User: What surface does this nanobody cover on its target, a DUF6894 domain-containing protein from Bradyrhizobium?

Target: MRTYYFDMKDGVPARDRVGLAFASDADAIRHSELMAKQIRDRQPIGDVDRHIVIVDDLGKEIHRQAIYPGGV

Starting binder: QVQLVESGGGLVQSGDSLRLSCTASGRTFGLFFMGWYRQAPGKRRELVADILLPSSINYADSVKGRFTISRDNTKDTVYLQMNSLKPEDTAVYYCNAVNVLLLKEYWGKGTQVTVSS

Modelled complex:
């Protein structure tokens, strides 16, 4: 189990100061996909540059999750 | 856990204004959607307004220009300023919050708004 932090970028920055524990990077990434879906479901039109950044407990950025996937 | 406490409902005349408040308490850090839904008798609960960030606000078409949502992050409080009220605005108004980090949704118990003609 490792602690991951989920920050919001390209808006009013929101930094996760608490974190969540997951068994793997893949589990943390899956969680960010659910976060993005929850935001899209409530606000279907938004800034395409807004995304969630996952940082591990060593301060390493492991993933950027787009909230609004780009068009084709 | 998060608790939502609503206030400000009541009985008013057509054309009047009301201000609803909802304060979140408990574990309120992180990214929250906060907003207002309403449900009139015999109707589905509908979104009135929500706010994720000061710049990410959404309104129902029926209230645009009349209602304003705002948020005081220092108090974990969301407000709904309701101007030019109509009898059609009569409903129970529910505070809603979603902690995006925890994927948890919370509802207040609602406050009645009644607009007489």
């Amino acid at each position: 189990m490792r602690t991951y932090y989920f920050d919001m970028k390209d808006g009013v920055p929101a930094r996760d100061r608490v974190g969540l524990a997951f068994a793997s990077d893949a589990d943390a990434i899956r969680h960010s996909e659910l976060m993005a879906k929850q935001i899209r479901d409530r606000q279907p039109i938004g800034d395409v540059d807004r995304h969630i950044v996952i940082v591990d407990d060593l301060g390493k950025e492991i993933h950027r999750q787009a909230i609004y996937p780009g068009g084709v | 856990q998060v608790q939502l406490v609503e206030s400000g409902g009541g009985l008013v005349q057509s054309g009047d204004s009301l201000r609803l408040s909802c304060t979140a308490s408990g574990r309120t850090f992180g990214l929250f959607f906060m907003g207002w839904y309403r449900q009139a008798p015999g109707k589905r609960r509908e979104l009135v307004a929500d706010i994720l960030l000061p710049s990410s606000i959404n309104y129902a078409d029926s209230v645009k220009g009349r209602f304003t949502i705002s948020r005081d992050n220092t108090k974990d409080t969301v407000y709904l300023q309701m101007n030019s009220l109509k009898p059609e605005d009569t409903a129970v108004y529910y505070c809603n919050a979603v902690n995006v980090l925890l994927l948890k949704e919370y509802w207040g118990k609602g406050t009645q708004v009644t607009v007489s003609s």

Expert: It covers a helical face running from H31 to R42, with hydrophobic L34, M35 and I39 in between, plus nearby strand and loop residues. All structures and effects described here are computed predictions and may not reflect real binding. Numbering is sequential along each chain, without an antibody scheme.

User: In the binder's CDR3, L103 rests against the target's H31, L34 and M35. Does L103R improve binding?

Expert: No, predicted binding is far worse, and the binder has no reliable placement. This largely hydrophobic patch probably suits a charged side chain poorly. The starting design remains the baseline.

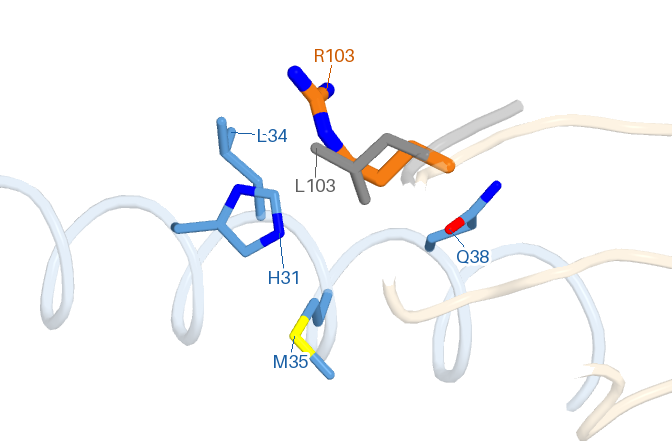
L103R near H31, L34 and M35, with the old side chain gray, the new one orange and target residues blue. In every panel, a dashed line is a polar contact in that particular model; the text goes by what most predictions agree on, which may be fewer bonds.

User: L53 in CDR2 grazes the target's V12 and R50. How does L53V compare in affinity?

Expert: It closely matches the baseline in the prediction and is not kept. Valine settles against V12, apparently too small a change to matter.

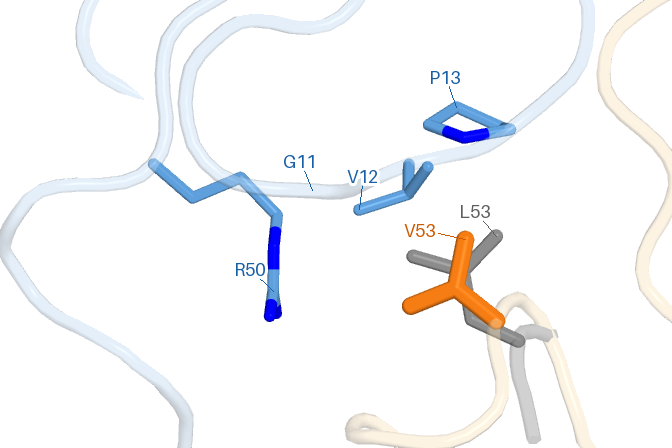
L53V near target V12 and R50.

User: Evaluate D50S, P54Y and V100A together. D50 forms a salt bridge with target R42 and a hydrogen bond with Q43, P54 has no stable partner, and V100 touches M35 and I39.

Expert: They probably underperform the baseline. Y54 reaches V12, but S50 loses the polar contacts and A100 loses M35. Those losses may outweigh the gain, though no single edit can be blamed.

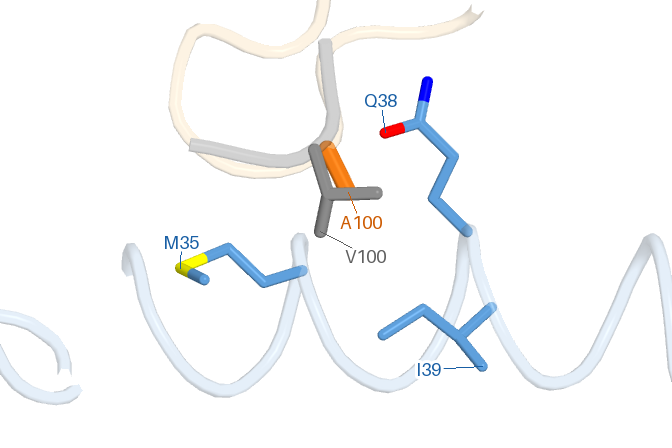
V100A near target M35, Q38 and I39.

User: N96 hydrogen-bonds to target R42, while V100 and L103 lie on the helix. How would N96D, V100P and L103T change the interaction?

Expert: They are expected to weaken it greatly, and no dependable pose emerges. Proline may distort CDR3, and threonine may cover the helix poorly, but the edits' effects cannot be separated.

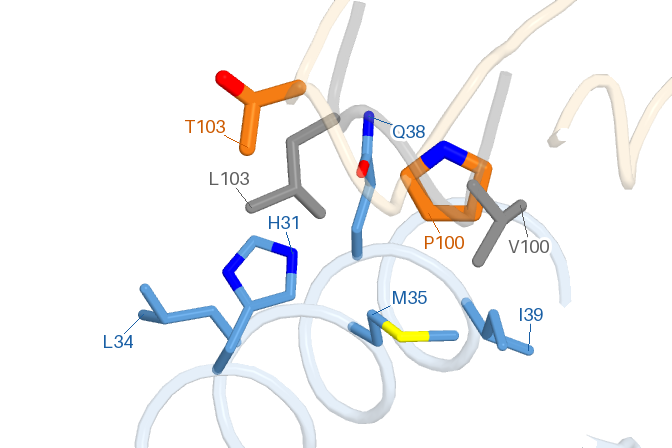
V100P and L103T near target H31, L34, M35 and I39.

User: Would N96Y, replacing that same partner of target R42, hurt binding?

Expert: No, the prediction shows no real effect, so the baseline stays. Tyrosine only brushes R42, and the binder's D50 loses its salt bridge. New contacts, including binder V98 against R42, may compensate.

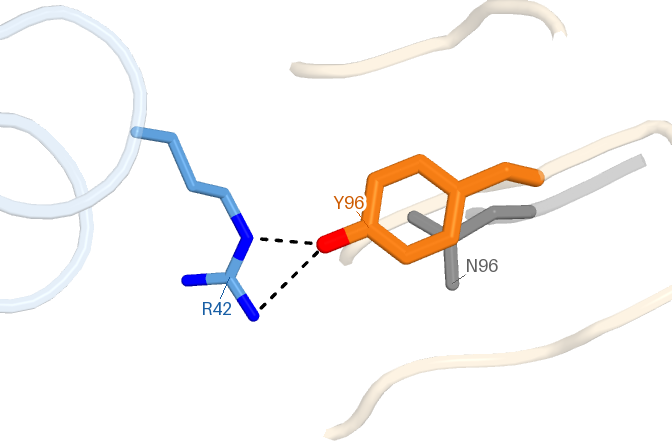
N96Y near target R42.

User: L31 touches target M8, P54 lacks a steady contact, and L103 sits on the helix. Do L31K, P54H and L103R improve binding?

Expert: No, modelled binding is much worse, with no trustworthy pose. L103R does similar damage alone and could account for this, so the round says little about the other edits.

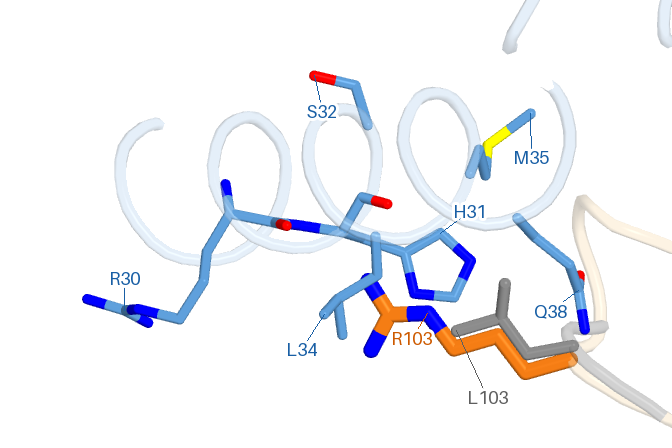
L103R near target H31, L34 and M35, with the variant laid onto the earlier design's pose.

User: Returning to N96 and its hydrogen bond to target R42, how does N96W compare?

Expert: Its predicted affinity is about the same, and it is not kept. Tryptophan lies against R42, while D50 again loses its salt bridge, suggesting that this charge pair is replaceable.

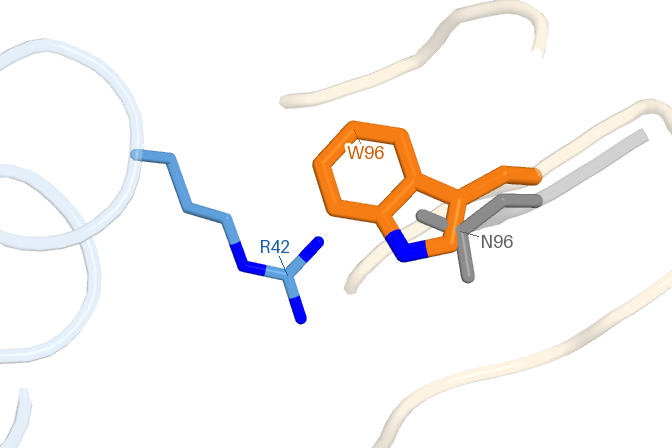
N96W near target R42.

User: Evaluate D50N, which replaces the aspartate that pairs with target R42 and hydrogen-bonds to Q43.

Expert: It is predicted to outperform the baseline and is carried forward. Asparagine keeps the Q43 bond and adds one to R42's backbone. The binder's V98 now meets R42, while N96 lets go of it. Unlike a carboxylate, an amide can donate a hydrogen bond to a backbone carbonyl, and it may also cost less to bury.

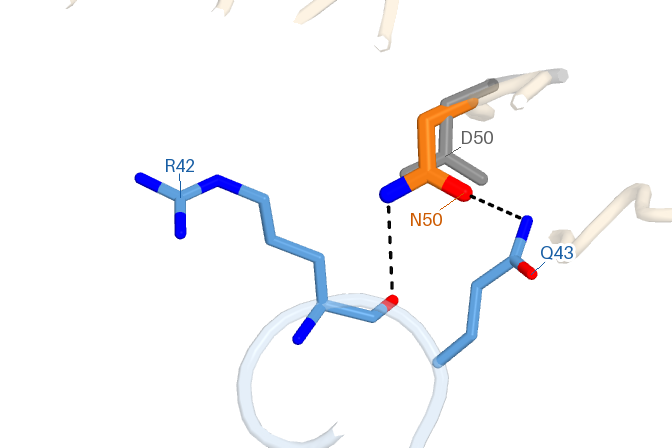
D50N near target R42 and Q43.

User: With V98 now against target R42, how would V98L change the interaction?

Expert: It would strengthen it, according to the prediction, so V98L joins D50N in the baseline. Leucine touches both Q38 and R42. Its extra reach probably fills space along the helix, although the binder's L101 trades M35 for V18.

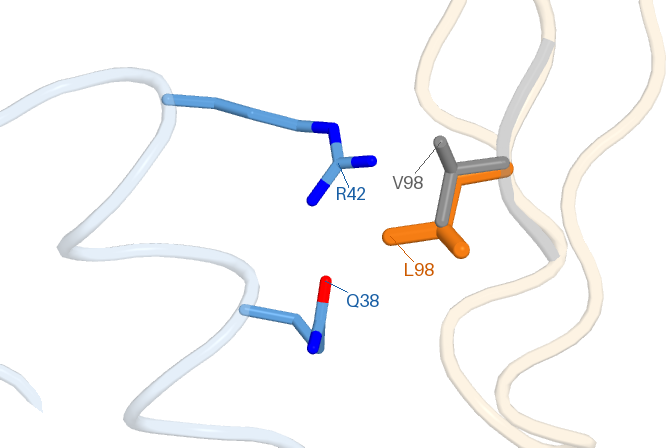
V98L near target Q38 and R42.

User: L101 nestles against target F6, V18 and L20, and its backbone bonds to H31. Would L101W hurt?

Expert: Yes, it is predicted to hurt. Tryptophan retains F6 and H31, reaches D16 and bonds to F6's backbone, but gives up V18 and L20. The broad ring probably fits this hydrophobic site less well than leucine.

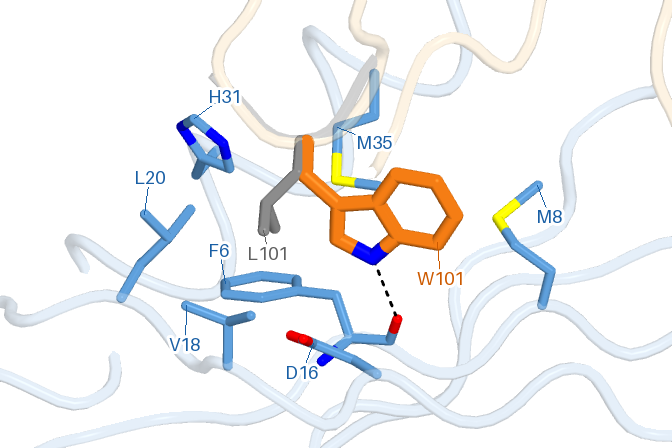
L101W near target F6, D16, V18, L20 and H31.

User: F29 touches target V18, F33 lies across I39, R42 and Q43, and N50 bonds to R42 and Q43. Do F29N, F33I and N50D improve binding?

Expert: No, computed binding is far worse. N29 loses V18, I33 loses Q43, and D50 loses the bond to R42's backbone. Undoing D50N probably contributes, and removing the aromatic rings may add to the cost.

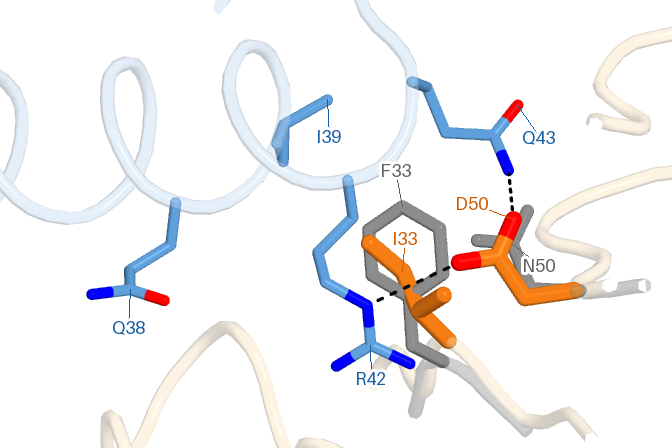
F33I and N50D near target I39, R42 and Q43.

User: How does F33W alone compare, at that same spot over target I39, R42 and Q43?

Expert: It falls far short of the baseline in predicted affinity. Tryptophan touches the same residues, but the pose shifts: binder L52 leaves I39, and N58 loses its bond to R42's backbone. The ring is probably too bulky here.

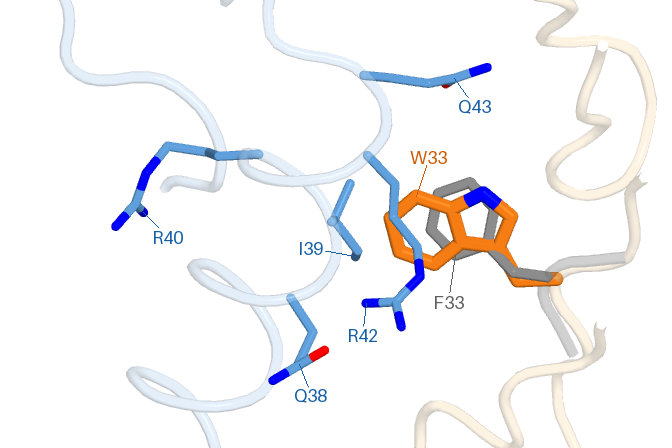
F33W near target I39, R42 and Q43.

User: Evaluate T28I, F33V and N50D. T28 has no lasting target contact, while F33 and N50 engage R42 and Q43, with F33 also on I39.

Expert: They are expected to underperform the baseline. I28 finds no partner, V33 keeps only R42, and D50 keeps only Q43. Thinner packing and the lost backbone bond plausibly share the blame.

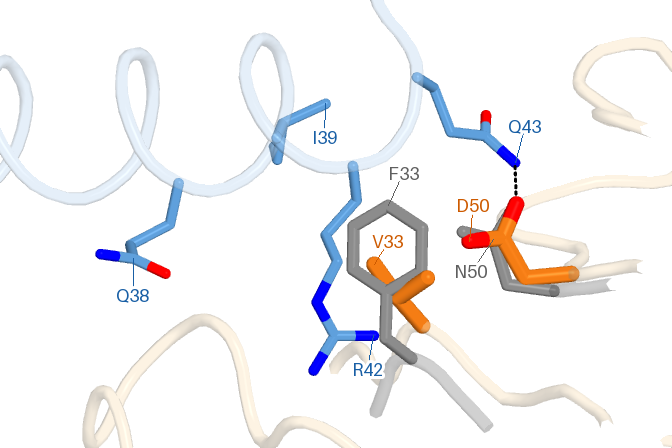
F33V and N50D near target I39, R42 and Q43.

User: N58 hydrogen-bonds to the backbone of target R42. How would N58D change the interaction?

Expert: It would weaken the modelled interaction. Aspartate only skims R42 and Q43. As at position 50, a hydrogen-bond donor seems more useful than a negative charge, even beside an arginine.

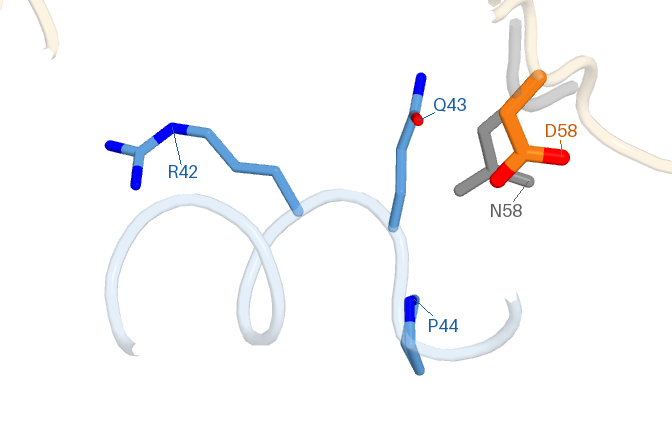
N58D near target R42, Q43 and P44.

User: F33 covers target I39, R42 and Q43, L53 now touches M8, and S56's backbone bonds to Q43. Would F33M, L53R and S56M hurt?

Expert: No, they are predicted to help, and all three enter the baseline. M33 preserves phenylalanine's contacts. R53 lies along M8, D10 and V12, forming a salt bridge with D10. M56 keeps the backbone bond and adds packing against M8 and R50. Wider coverage of the target's loops may explain the gain, but no edit is tested alone.

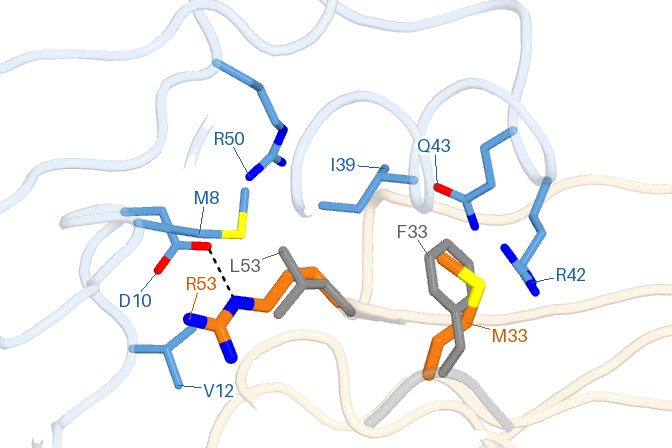
L53R and F33M near target M8, D10, V12, I39, R42 and Q43.

User: N50 bonds to target R42 and Q43, L102 grazes L20, and E105 forms a salt bridge with R42. Do N50L, L102I and E105Q improve binding?

Expert: No, predicted binding is far worse, and the binder cannot be placed with confidence. Stripping polar partners from R42 is a plausible cause, though there are no reliable contacts to confirm it.

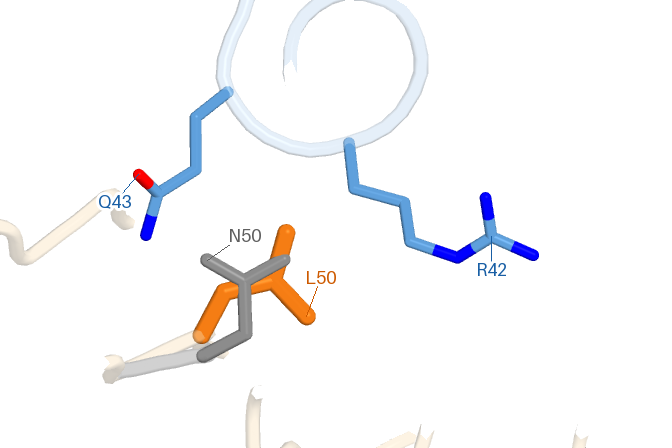
N50L near target R42 and Q43, with the variant laid onto the earlier design's pose.

User: Which design comes out best overall?

Expert: The one carrying F33M, D50N, L53R, S56M and V98L. It is predicted to bind far better than the start, with a confidently modelled interface.

Final binder: QVQLVESGGGLVQSGDSLRLSCTASGRTFGLFMMGWYRQAPGKRRELVANILRPSMINYADSVKGRFTISRDNTKDTVYLQMNSLKPEDTAVYYCNALNVLLLKEYWGKGTQVTVSS

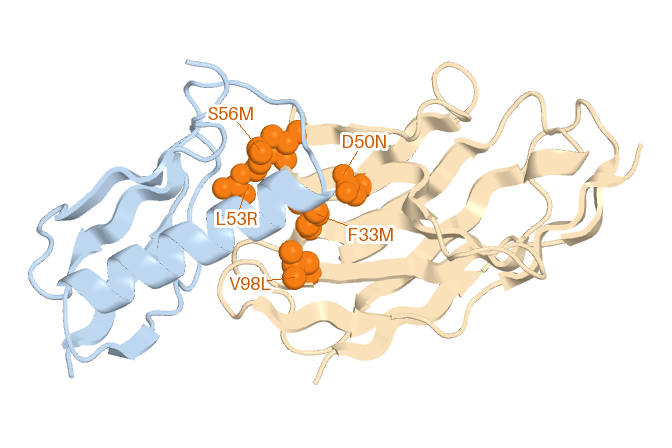
The whole final complex, with the target pale blue, the binder pale orange and side chains that differ from the start as orange spheres.

User: What does this target want from a binder?

Expert: The predictions favor aliphatic side chains in CDR3: L98, V100 and L103 along the target's helix, and L101 against F6, V18 and L20. In CDR1, F29 and L31 cover target V18 and M8.

Around target R42 and Q43, they favor neutral amides at binder positions 50 and 58, which can bond to R42's backbone, while E105 supplies the opposite charge. Position 33 accommodates methionine or phenylalanine. Together with M33, they favor R53 reaching target D10 and M56 lying against M8 and R50. Position 96 tolerates aromatic rings in the starting design, without benefit.

They argue against arginine at 103, tryptophan at 33 or 101, and aspartate at 50 or 58. Combinations that shrink V100 or put valine or isoleucine at 33 also fare poorly, though those edits are never isolated.